# Side chain by side chain: a minibinder for an NlpC/P60 protein

The surface this minibinder covers is a patchwork of short helices, strands and loops on an NlpC/P60 family protein from Flavobacteriaceae. Leucines, valines and aromatic rings lie among charged side chains, and the 64-residue binder lays its first helix across them, with its fourth helix alongside.

Target sequence: MLNMHKLSFLFCLLICVSGCKSSKNTTSYNSSRTSEVSRASGTIPDSDTSEIVPLAPKNEADLKALGLEIVDFAQQFEGVRYKYGGTTKKGMDCSGLVYETYKAYNINLPRVSRDMANEGIKIDLEDVKAGDLLFFKTNPKRNSINHVGLVVESRVGHVEFIHSTTSKGVITSSLAERYWYHSFEEARRIL

Starting binder: DDDEEDEEERRRRIERGRKMFLWFLKAFDLTPEQERRRQLIEENPEYFASLSFEELLAIAAADQ

None of these binders has been made or assayed, so all structures and binding effects are predictions. Each candidate is compared with the template, the best design up to that point. Substitutions are always in the binder.

## R13->E

Computed binding drops sharply with R13->E. In the first helix, R13 forms a salt bridge with the target's E185, though it also sits near the positive K137. Glutamate might suit that lysine, but it would replace the attraction to E185 with repulsion. That likely matters more, although the candidate has no reliable pose to confirm it.

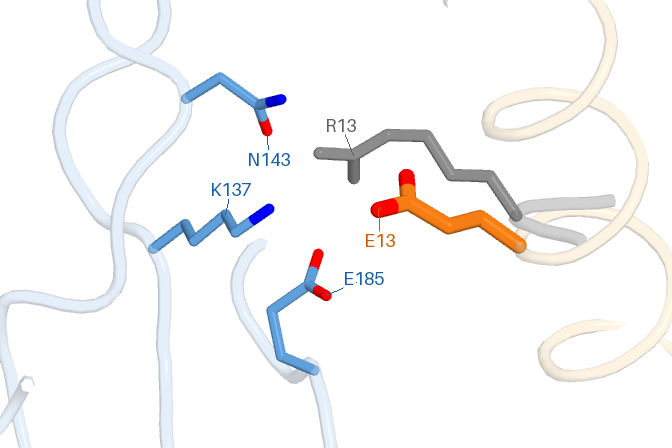
R13->E overlaid on the template's pose near target K137, N143 and E185, with the old side chain gray, the new one orange and target residues blue. In every panel, a dashed line is a polar contact in that particular model; the text counts only contacts that most of the models share.

## F53->G and A60->L

This pair in the fourth helix scores below the template. F53 rests against the target's R178, Y181 and H182, while A60 only grazes target L14. Glycine gives up the ring and tends to loosen helices, and leucine adds bulk. The new placement is uncertain, and either substitution could be responsible.

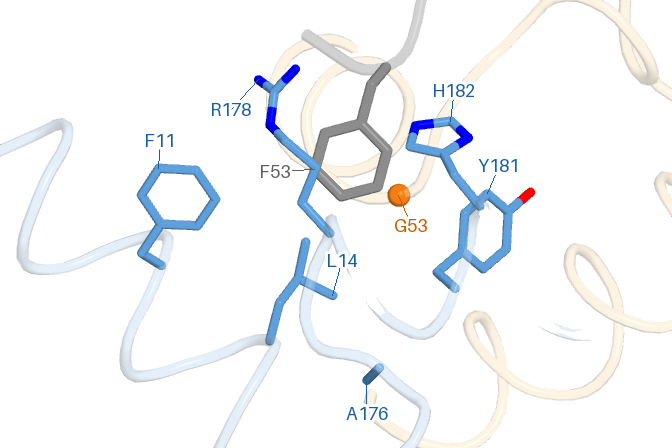
F53->G overlaid on the template's pose, with target residues including R178, Y181 and H182.

## F24->M

Predicted affinity is essentially unchanged by F24->M. The pose shifts, but methionine meets the same target residues as phenylalanine: L175, A176 and Y181. A flexible hydrophobic chain apparently serves about as well as a ring here. The template keeps F24.

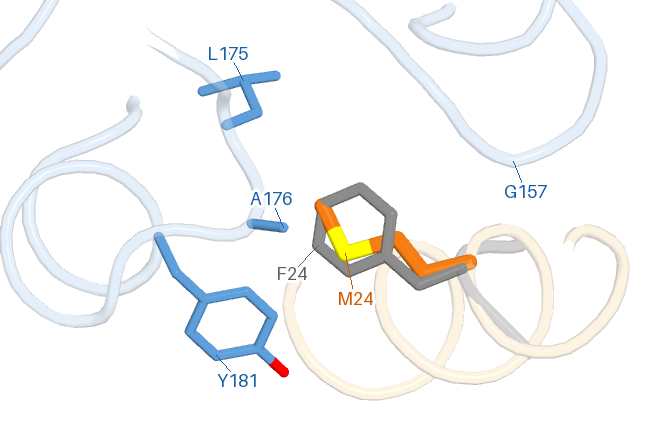
F24->M beside target G157, L175, A176 and Y181.

## F53->R

F53->R is predicted to weaken binding greatly, and the binder's position becomes unclear. Arginine is large, but it brings a positive charge toward the target's R178 and probably cannot reproduce the phenyl ring's fit against Y181 and H182.

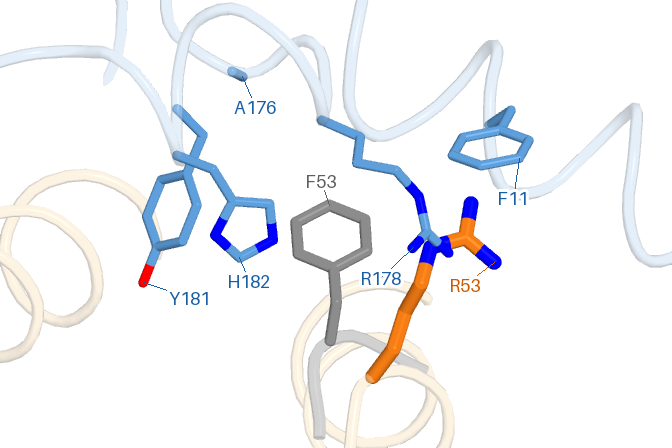
F53->R overlaid on the template's pose, near target A176, R178, Y181 and H182.

## R12->Y and R16->N

The modelled interface deteriorates badly under these substitutions, leaving no dependable pose. R12 has no lasting target contact. R16, however, lies against the target's F184 and E185, hydrogen-bonding to the backbone of the first and forming a salt bridge with the second. Short, neutral asparagine is unlikely to do all that, making it the likelier cause, though the tyrosine may contribute.

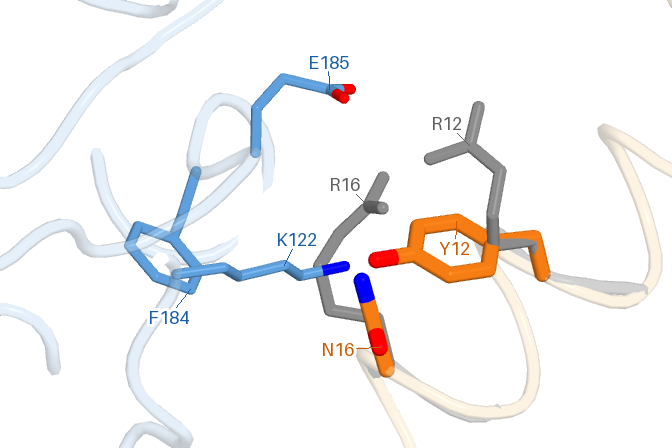
R16->N and R12->Y overlaid on the template's pose, with target K122, F184 and E185.

## E9->S and A27->V

Together, E9->S and A27->V score far below the template. E9 only brushes the target's K137 and N143, while A27 sits against target G157. Serine removes a charge near the lysine, and branched valine may crowd a close approach to the glycine. With no trustworthy pose, these explanations cannot be separated.

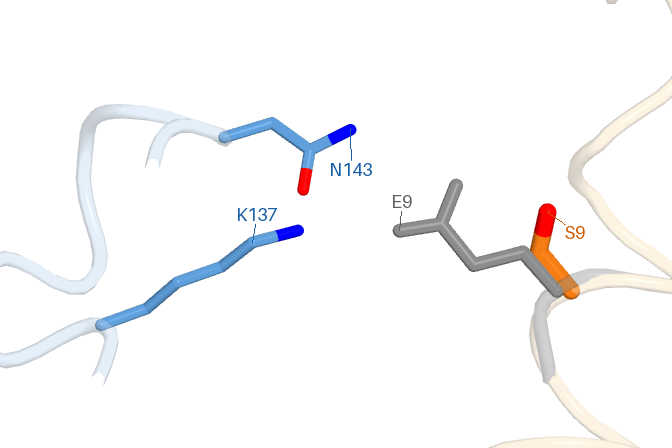
E9->S overlaid on the template's pose beside target K137 and N143.

## F28->L and D63->K

Predicted affinity falls steeply for this pair of loop substitutions, and the binder finds no convincing placement. F28 touches L14, near the target's N-terminus, and D63 has no persistent partner. A smaller side chain at 28 could lose hydrophobic contact, but the charge reversal at 63 may also play a part.

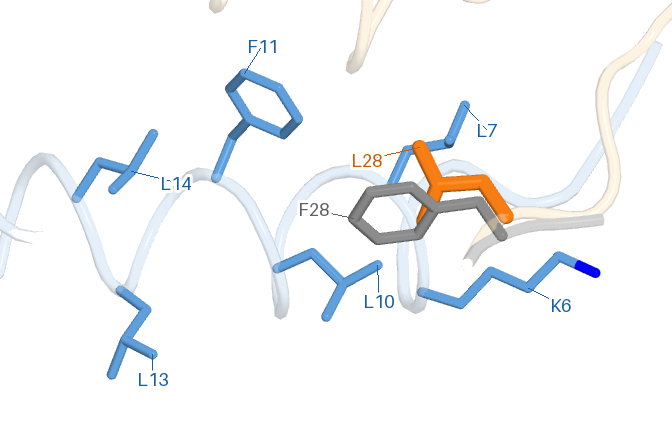
F28->L with target residues including L10, F11 and L14.

## K26->L

With K26->L, computed binding goes down a long way. K26, in the first helix, leans on the target's V156, so leucine might seem a natural fit. Yet the candidate has no well-defined pose. Lysine's length or charged tip may matter, but the valine contact alone does not explain the loss.

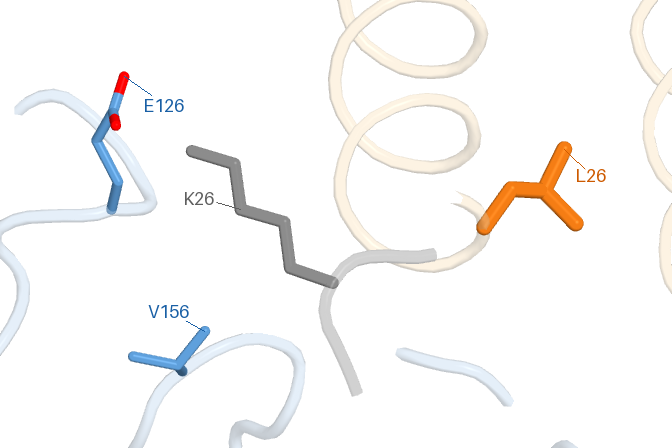
K26->L overlaid on the template's pose near target E126 and V156.

## F53->T

F53->T scores far below the template, with the binding geometry left in doubt. Small, polar threonine probably cannot span the target's R178, Y181 and H182. Every candidate that replaces F53 has lost ground, suggesting that this patch favors a broad, hydrophobic ring.

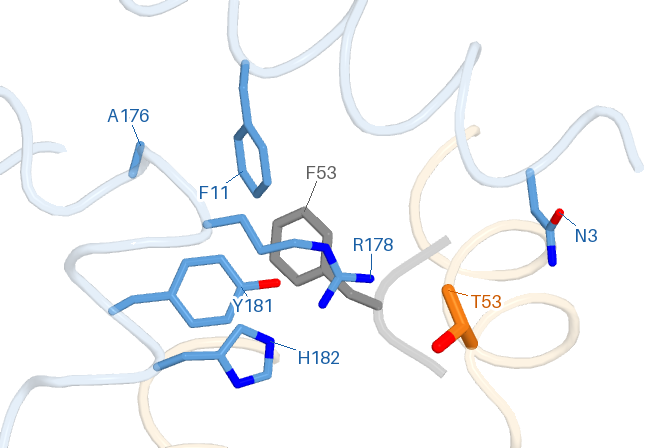
F53->T with target residues including R178, Y181 and H182.

## L56->F

A large decrease in predicted affinity follows L56->F. From the fourth helix, L56 makes only glancing contact with the target's Y181. A bulkier ring could crowd that tyrosine or disturb the binder's own core, but the pose is too uncertain to tell.

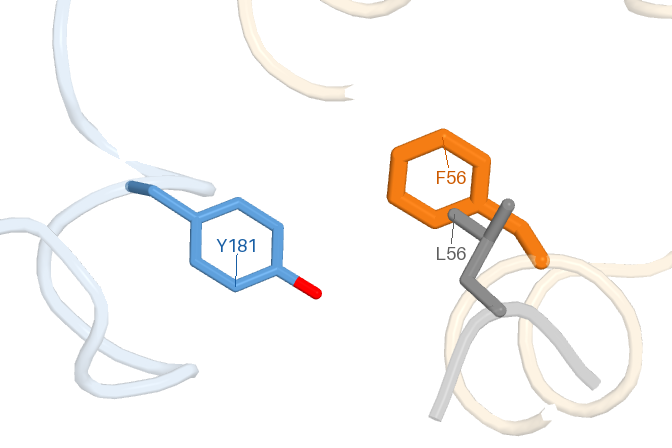
L56->F beside target Y181.

## L57->I and D63->E

Computed binding goes up with L57->I and D63->E. The pose shifts: L57 lies against the target's F11, whereas I57 meets L10, and the binder's F28 gains contact with target K6. Position 63 has no steady partner before or after. Isoleucine's different branching may help the binder settle, but neither substitution is tested alone. Both enter the template.

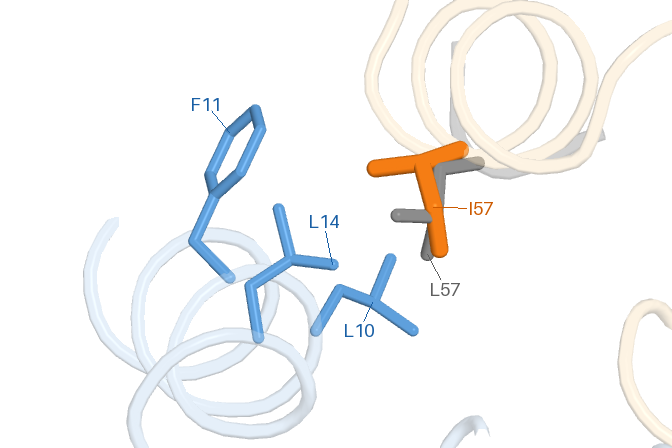
L57->I beside target L10, F11 and L14.

## D3->Y

D3->Y is predicted to strengthen binding. The aspartate, in the binder's opening loop, has no stable target contact. Tyrosine nestles against the target loop of K141, R142 and N143, and its backbone hydrogen-bonds to the backbone of K141. Its ring can lie along the hydrocarbon portions of long, charged side chains, plausibly holding the two loops together. Y3 is carried forward.

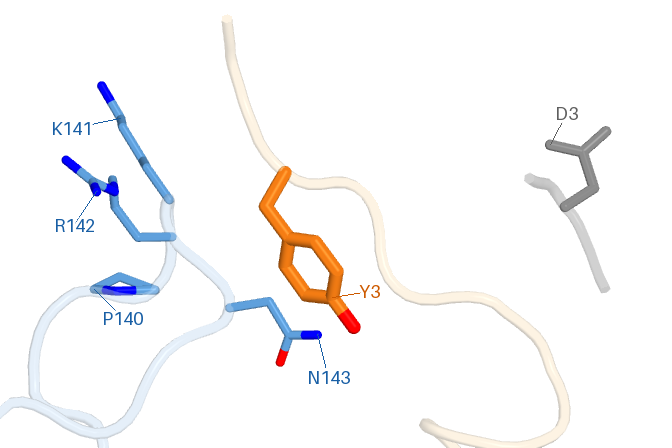
D3->Y near target P140, K141, R142 and N143, with the previous binder overlaid on the new pose.

## F24->M and I57->M

The modelled interface deteriorates when F24->M is combined with I57->M. Residue 24 still meets the target's L175, A176 and Y181. Residue 57 has no consistent target contact in the current template or the candidate, so the contacts offer no explanation. The earlier neutral result for F24->M points toward position 57, but that came from a different template. F24 and I57 stay.

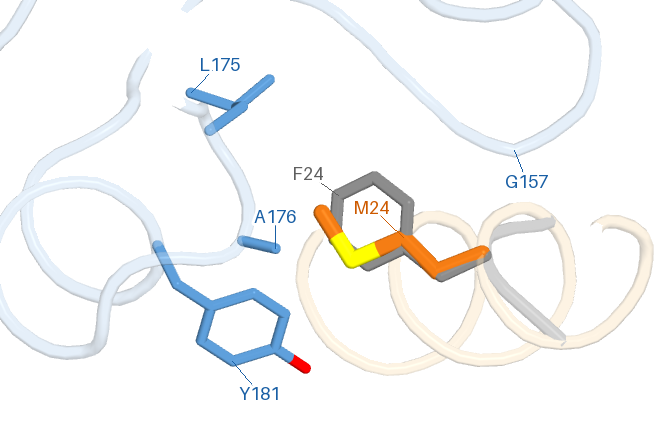
F24->M near target G157, L175, A176 and Y181, with the template overlaid on the new pose.

## K26->L and E54->D

This candidate scores far below the template and lacks a credible pose. K26 again loses its lysine side chain beside the target's V156. E54, in the fourth helix, forms a salt bridge with target R178 that the shorter aspartate may struggle to keep. Since K26->L alone already caused a large predicted loss, the effect of E54->D remains unknown.

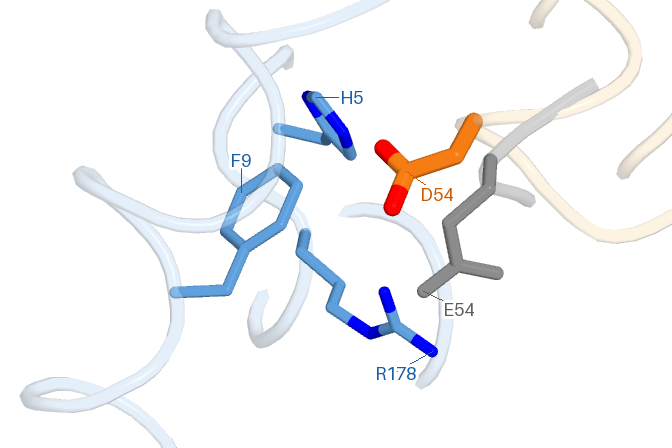
E54->D overlaid on the template's pose, with target H5, F9 and R178.

## G17->Q

Predicted affinity increases with G17->Q. Glycine already makes a backbone hydrogen bond with the target's Y181. Glutamine preserves that bond and adds a side chain that rests against the tyrosine. It also favors helices more than glycine does, so both added contact and a steadier first helix may contribute. Q17 joins the template.

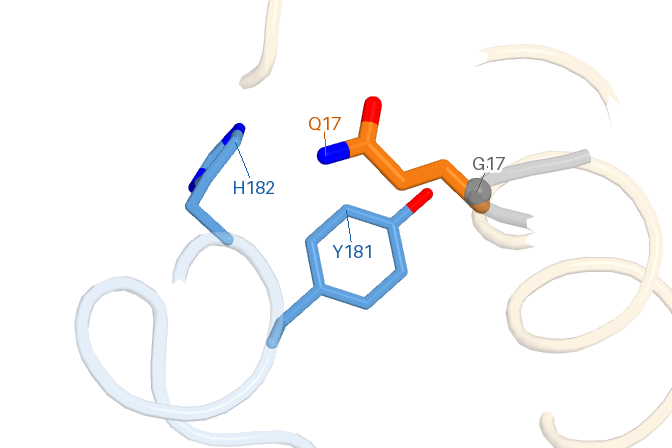
G17->Q beside target Y181 and H182.

## The resulting design

The best design carries D3->Y, G17->Q, L57->I and D63->E. Its computed binding is far above that of the starting binder, and its interface is predicted with confidence.

Final binder: DDYEEDEEERRRRIERQRKMFLWFLKAFDLTPEQERRRQLIEENPEYFASLSFEELIAIAAAEQ

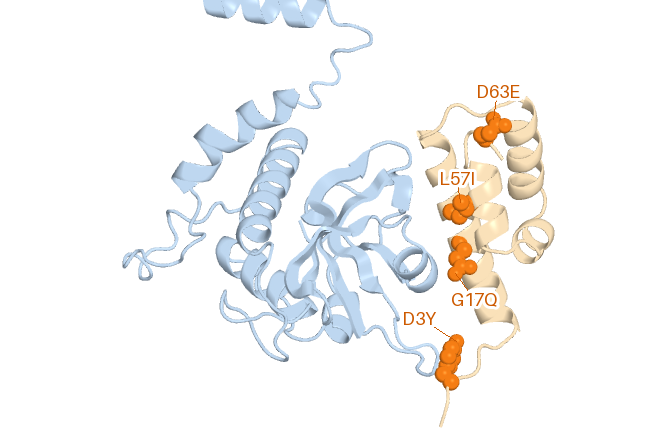
The final complex, with the target pale blue, the binder pale orange and side chains that differ from the start as orange spheres.

## What this target wants

The predictions favor a largely hydrophobic helical face centered on the target's Y181, which the binder's Q17, M20, F24 and F53 surround. Position 53 does best with phenylalanine, 17 prefers glutamine to glycine, and 24 can accept methionine, at least on its own. The binder's M20 also reaches target L125, L175 and F184, while W23 covers L125, E126 and V156 through V159. Neither was varied, so their importance is inferred from contacts.

Around that center, the models favor a tyrosine at binder position 3 against the target's K141 to N143 loop, and retain salt bridges from binder R16 to target E185 and from binder E54 to target R178. Lysine at 26 and a small residue at 27 fit beside target V156 and G157.

The predictions argue against glutamate at binder position 13, leucine at 26, arginine or threonine at 53, and phenylalanine at 56. Shortening R16 or enlarging A27 also looks risky, although each was tried only alongside another substitution.